Substitutions in a minibinder against an Enterobacterales acetyltransferase

The target is an acetyltransferase from Enterobacterales, and the sequence used may represent only one domain. The site lies on its N-terminal helices and nearby loops, a largely hydrophobic surface with several basic residues.

Target sequence: MESRILKKIKRNGLSYRDYFEFILRKGGTPLLRGLACCLLNKKIAFPFFCGKKTRIIHANHINSKPFCYIGDFSYINCLSKKGVNLGRRVTIREFAWLQITSNNSEMGEGIFIGDETYIGPRCNLGAAAELKIGKRCQIGAGVSFIAENHKFEGDSNIFLQGVTRKGINIGDDCWIGNNVIILDGVTIGDGVVIGAGSVVTKDIPDNTVSVGNPARIIKHRK

Starting binder, 66 residues with three helices: MSLEEKIRRAITASVLAWQNPEYEPSKEDLEAIRDVLTIVLGEERAKEQVKALRENAKGSPDAQHN

Predicted starting complex, target first:
Amino acid sequence: MESRILKKIKRNGLSYRDYFEFILRKGGTPLLRGLACCLLNKKIAFPFFCGKKTRIIHANHINSKPFCYIGDFSYINCLSKKGVNLGRRVTIREFAWLQITSNNSEMGEGIFIGDETYIGPRCNLGAAAELKIGKRCQIGAGVSFIAENHKFEGDSNIFLQGVTRKGINIGDDCWIGNNVIILDGVTIGDGVVIGAGSVVTKDIPDNTVSVGNPARIIKHRK
Amino acid sequence: MSLEEKIRRAITASVLAWQNPEYEPSKEDLEAIRDVLTIVLGEERAKEQVKALRENAKGSPDAQHN
């Protein structure tokens, strides 16, 4: 029946026992939880995979194309003006924190994640301002998107001055290393590589490699 | 085909297609998916979802495995 797929498994180095474990225990249970999400929200396309003990709050704000995956123990609060918009085959790994609206008096904008983008475990997806991530990106573990800043320059207490929200935009085909922090207002171009542990405070042009805190361009990829 | 077998086929085909963008579910697998989704989501929505699965397969012949 599936002999073509079994040949590809062997080429990838997976044993049949490992494959069996993945299909039945890691794929099937998340798929069943995801199907319940589809039942409750017509904008979530099947198949959808939802991890164990993951909380999806205000799920009516999700729009997804097929084959999206949200890993175990994640907090996904979708309340927003524009929703959580997931392309085809978007993967959000375990222990994700996604919050768009933190204050009931001011709704956050939303999140857009393009086709085939992978988001590693423990990422903080803050989108009070709009967070846009393109297609085919590889986002490392522990990456933080900080889509707001507190004002601090005035005479009054910082607590009283409120926040600014500019948004974060990341292009296609980017590789963001583990534990990178991306600050509000940053635009990252296409084909960008950011070294692990970097703090991105300013825009990064297409097809470059940046590292450091603050991140600096160290070379062009072409 | 029993309901249990349809569920097993639907799960397996969906997980395989998720893991392997080149994977094309068989006609029997798509029928099992449609039958299971009809029970859970209703006939109209089940047809829509199966149509979307077919269209995605046509558009992605060589997508890489995650």

All structures and binding outcomes here come from prediction, and none is measured. Each round alters the binder and is compared with the parent sequence, the best design up to that point.

Round 1 puts isoleucine in place of Val15, a first-helix residue lying against the target's Phe22, Ile23, Gly27 and Phe49. Predicted affinity is essentially unchanged, and the parent sequence stays. Ile15 touches only Ile23 and Gly27, so the extra carbon seems tolerated without adding useful packing.

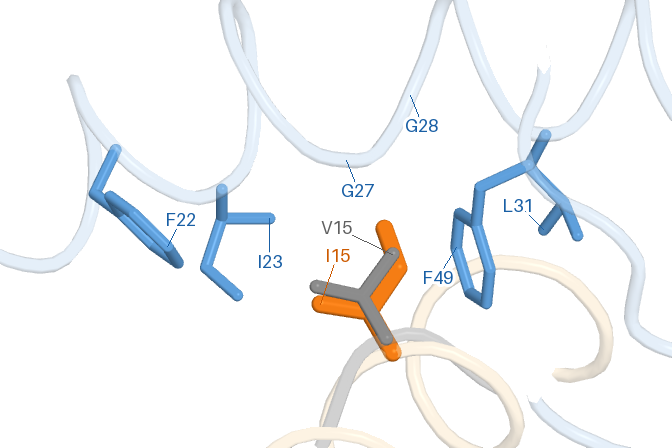
Isoleucine in place of Val15 near target Phe22, Ile23, Gly27 and Phe49, with the old side chain gray, the new one orange and target residues blue. Here and below, any dashes link polar atoms that lie close in one sampled model; the text follows the consensus of the predictions, so the two can differ.

Round 2 combines serine in place of Gln19 with arginine in place of Gln49. Gln19 rests on target Phe22, while Gln49, in the third helix, touches target Ala45 and hydrogen-bonds to the Phe46 backbone. The pair is predicted to impair binding severely and is dropped. No reliable complex emerges. Losing the backbone bond could matter, but the two effects cannot be separated.

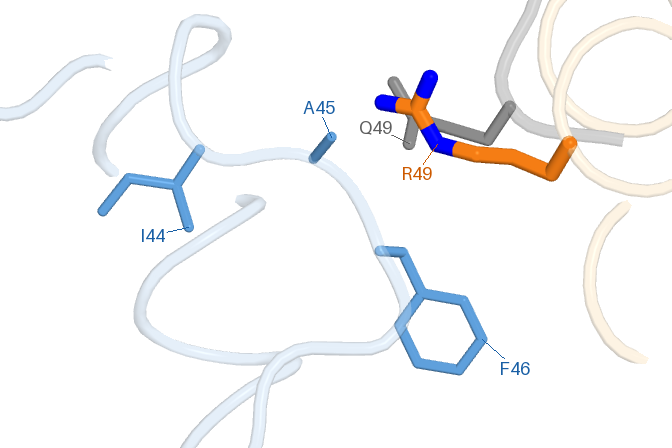
Arginine in place of Gln49, with target Ile44, Ala45 and Phe46.

Round 3 introduces leucine in place of Arg8, asparagine in place of Gln19 and phenylalanine in place of Pro25. Of the old residues, only Gln19 has a steady contact, with target Phe22. The modelled interaction gets stronger, and all three enter the parent sequence. Asn19 keeps that contact, Leu8 makes no stable one, and Phe25 reaches from a loop to target Phe67. This aromatic pairing is a plausible contributor, though it is not tested alone.

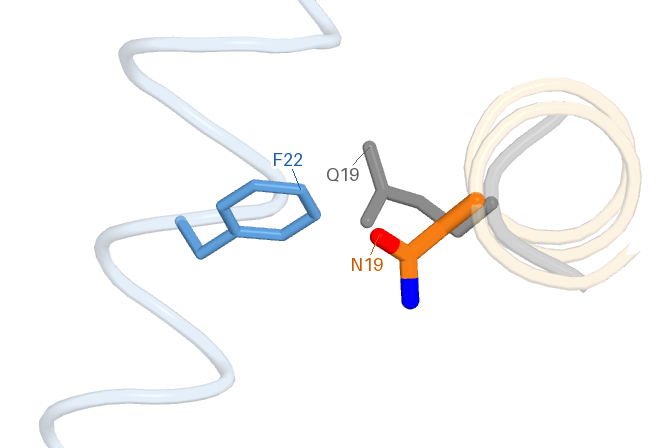
Asparagine in place of Gln19, beside target Phe22.

Round 4 tests alanine in place of Leu37, which packs from the second helix against target Phe46. Predicted affinity falls sharply, so leucine stays. The model finds no dependable placement for the binder, perhaps because a methyl group is too small to cover the ring or support the helix.

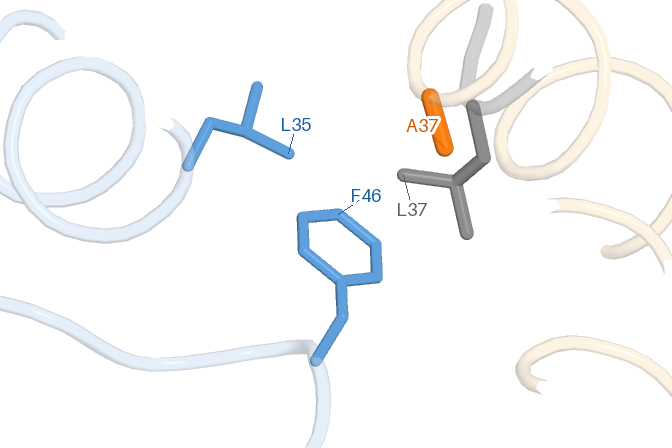
Alanine in place of Leu37, with target Leu35 and Phe46.

Round 5 has aspartate in place of Val40, tyrosine in place of Gln49 and phenylalanine in place of Leu53. On the target, the old residues meet Leu35, the Phe46 backbone, and Pro66 and Phe67, respectively. The variant comes out far behind in the prediction and is discarded. Its binding mode is unresolved. A charge against leucine and crowding by two new rings are both possible causes.

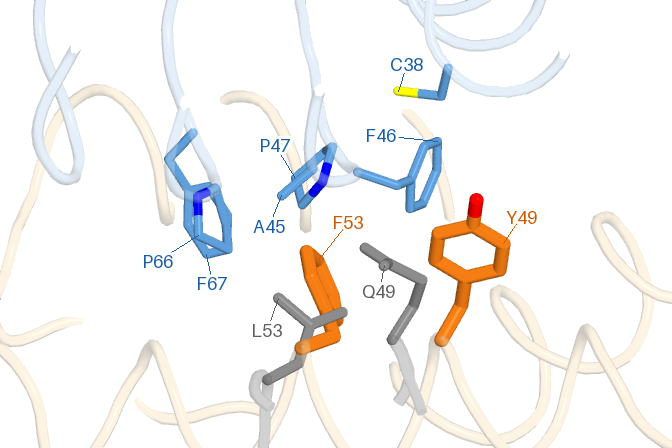
Phenylalanine in place of Leu53 and tyrosine in place of Gln49, near target Ala45, Phe46, Pro66 and Phe67.

Round 6 uses glycine in place of Ala17, alanine in place of Val40 and proline in place of Gln49. Ala17 touches target Phe67 and forms a backbone hydrogen bond with target Arg89, while the other two contact Leu35 and Phe46 as before. The modelled interaction gets much weaker, and the set is rejected. No convincing complex forms. Glycine and proline both tend to destabilize helices, so the binder's fold may suffer.

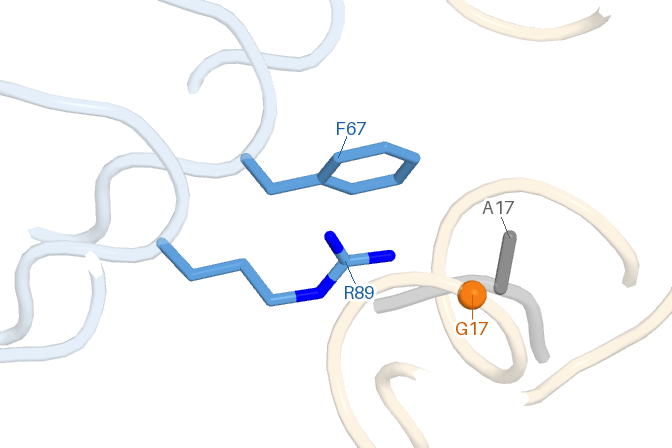
Glycine in place of Ala17, with target Phe67 and Arg89.

Round 7 pairs threonine in place of Ile33 with leucine in place of Val40, second-helix positions resting on target Phe46 and Leu35, respectively. Predicted affinity falls, and neither is kept. The binder shifts, and although Leu40 still meets Leu35, Thr33 only grazes Phe46. Thinner hydrophobic cover on that ring may be responsible, as may the added bulk at position 40.

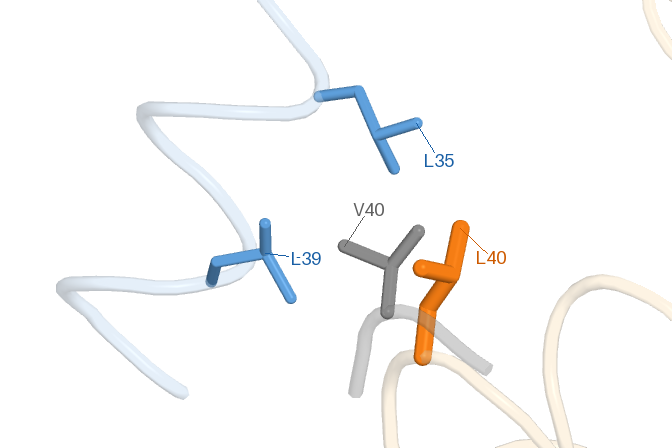
Leucine in place of Val40, near target Leu35 and Leu39.

Round 8 returns to the contact with target Phe46, with phenylalanine in place of Leu37. This is predicted to impair binding greatly, leaving the parent sequence as it is. Again the binder has no trustworthy placement. Since both smaller and larger side chains fare badly, the position appears to need leucine's size and shape.

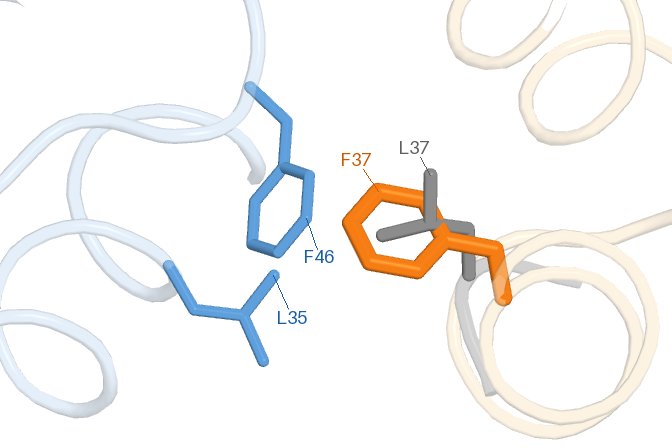
Phenylalanine in place of Leu37, with target Leu35 and Phe46.

Round 9 places glutamate in place of Arg45. This third-helix arginine leans on target Lys42 and hydrogen-bonds to the backbone of target Cys38, Asn41, Lys42 and Ile44. The variant comes out behind in the prediction and is set aside. Glu45 still touches Lys42 but makes none of those bonds. Arginine can donate hydrogen bonds to backbone carbonyls and glutamate cannot, which probably outweighs any attraction to the lysine.

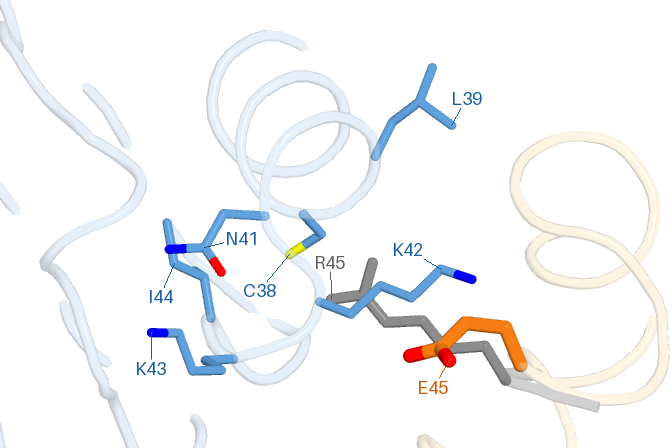
Glutamate in place of Arg45, beside target Cys38, Asn41, Lys42 and Ile44.

Round 10 tries valine in place of Arg9, a first-helix residue with no lasting target contact. Predicted affinity rises substantially, and Val9 joins the parent sequence. It packs against target Ile5 and Leu6. The binder's Met1 and Glu5 now also reach Leu6, and its Glu4 reaches target Tyr16, although Asn19 leaves target Phe22. A compact nonpolar side chain probably lets the start of the helix settle against this hydrophobic patch.

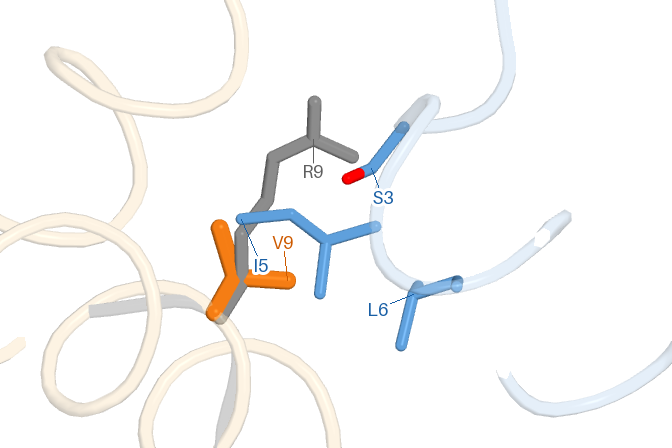
Valine in place of Arg9, near target Ser3, Ile5 and Leu6, with the old binder laid onto the new pose.

Round 11 brings tryptophan in place of Thr12, methionine in place of Trp18 and aspartate in place of Phe25. Thr12 touches target Ile5 and hydrogen-bonds to target Tyr19. Trp18 lies against the target's Phe49, Phe67 and Tyr69, with a backbone bond to Arg89, and Phe25 shares Phe67. The modelled interaction gets far weaker, and the variant is abandoned. Its placement is uncertain. Removing two rings from the aromatic cluster may be costly, and so may the bulk at position 12.

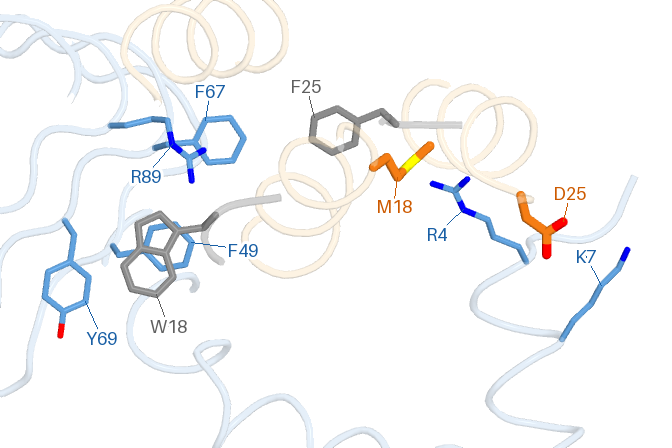
Methionine in place of Trp18 and aspartate in place of Phe25, near target Phe49, Phe67, Tyr69 and Arg89, with the variant laid onto the earlier design's pose.

Round 12 combines threonine in place of Val15, which touches target Ile23 and Gly27, with tyrosine in place of Trp18, in the same aromatic cluster. Predicted affinity falls steeply, and neither is carried forward. Tyr18 keeps the tryptophan's partners and adds a hydrogen bond to target Thr91, while Thr15 trades Ile23 for Phe22. The binder's Glu4, Glu5 and Leu8 lose contacts with target Tyr16 and Phe20. A hydroxyl in nonpolar surroundings or the smaller ring could unsettle the helix, but the local contacts do not explain so large a loss.

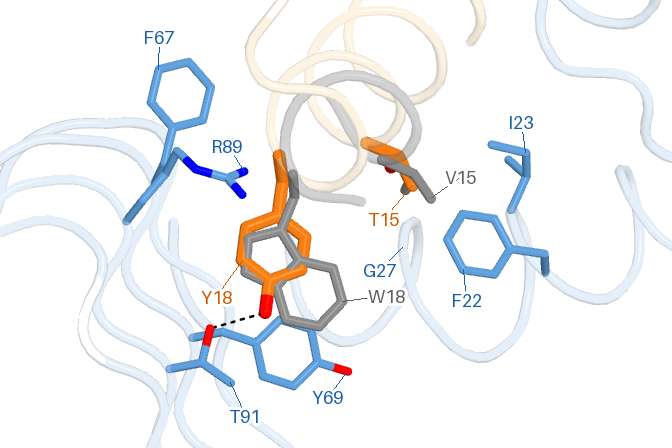
Tyrosine in place of Trp18 and threonine in place of Val15, near target Phe22, Ile23, Gly27, Phe67, Tyr69 and Thr91.

Round 13 has tyrosine in place of Asn20, valine in place of Glu28 and tyrosine in place of Leu41. On the target, Asn20 just brushes Arg89, Glu28 touches Ser3, and Leu41 meets Leu35, Cys38 and Leu39. The variant comes out far behind in the prediction and is not retained. Tyr20 finds target Tyr19, Val28 has no steady partner, and Tyr41 hydrogen-bonds to the target backbone at Ile44 and Phe46. The binder moves, however, and its N-terminal residues lose contacts with target Leu6 and Tyr16, which may cost more than the new bonds return.

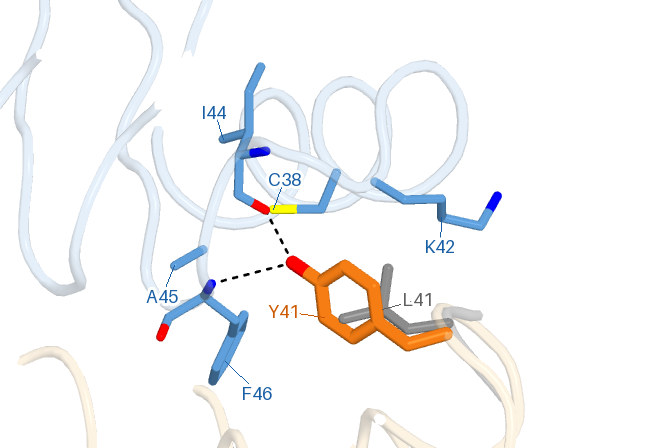
Tyrosine in place of Leu41, near target Cys38, Lys42, Ile44 and Phe46, with the old binder laid onto the new pose.

Round 14 introduces methionine in place of Ile11, which packs from the first helix against target Ile23 and Leu31, and valine in place of Gly59, a loop residue with no steady contact. The pair is predicted to improve binding, and both pass into the parent sequence. Met11 keeps the old partners and extends to target Phe20, Leu24, Gly28 and Leu32, while Val59 stays uninvolved at the interface. The long, flexible methionine plausibly fills this hydrophobic pocket better, although an indirect effect of Val59 cannot be excluded.

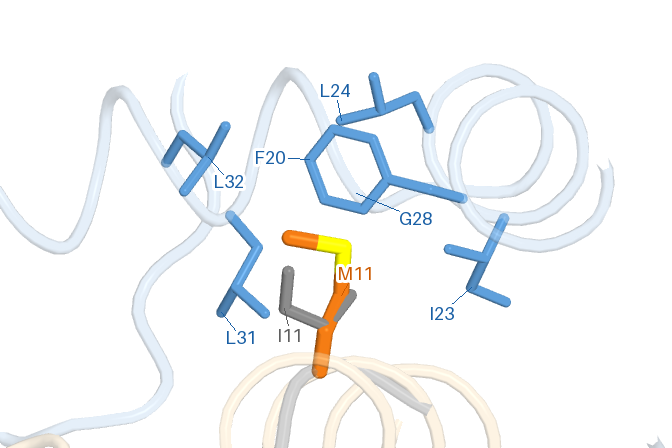
Methionine in place of Ile11, among target Phe20, Ile23, Leu24, Gly28, Leu31 and Leu32.

Round 15 tests valine in place of Met1, which touches target Leu6. The modelled interaction is about as strong as before, so methionine stays. Val1 has no consistent partner, suggesting that this terminal contact is dispensable or is offset by small adjustments elsewhere.

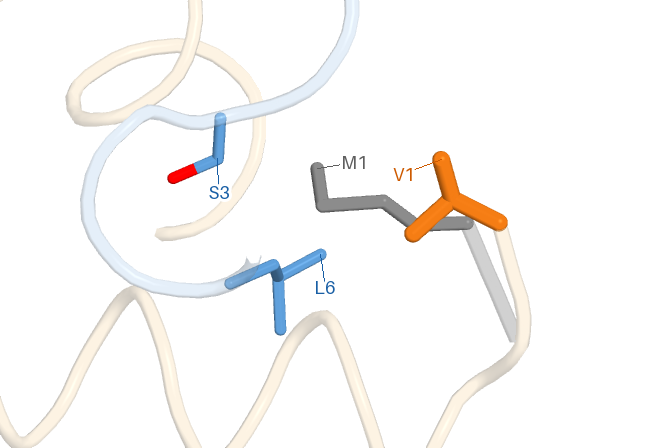
Valine in place of Met1, near target Ser3 and Leu6.

The best design is that of round 14, which carries Leu8, Val9, Met11, Asn19, Phe25 and Val59. Its interface is modelled with confidence, and its predicted binding is far stronger than that of the starting binder.

Final sequence: MSLEEKILVAMTASVLAWNNPEYEFSKEDLEAIRDVLTIVLGEERAKEQVKALRENAKVSPDAQHN

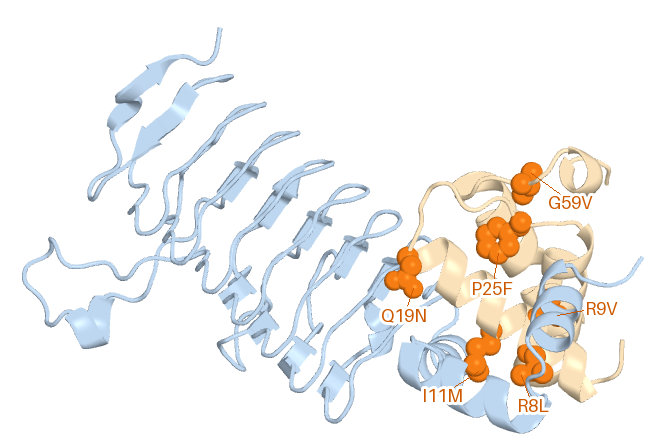
The final complex, with the target pale blue, the binder pale orange and side chains that differ from the start as orange spheres.

The predictions favor a binder whose first helix presents a continuous nonpolar face. Position 9 suits a compact hydrophobic residue against target Ile5 and Leu6, and position 15 accepts valine or isoleucine beside target Ile23. With less certainty, since they were changed only in combination, the models favor methionine at 11 for the pocket around target Leu24 and Leu31, and Trp18 and Phe25 against target Phe67. They also favor leucine at 37 against target Phe46 and arginine at 45 to bond with the target backbone near Cys38.

The clearest substitutions to avoid, by these predictions, are alanine or phenylalanine at 37 and glutamate at 45. Combinations that put polar residues on hydrophobic contacts, place glycine and proline in helices, or replace Val40 or Gln49 also fare poorly. New hydrogen bonds do not rescue predicted binding in variants where the start of the first helix loses its contacts.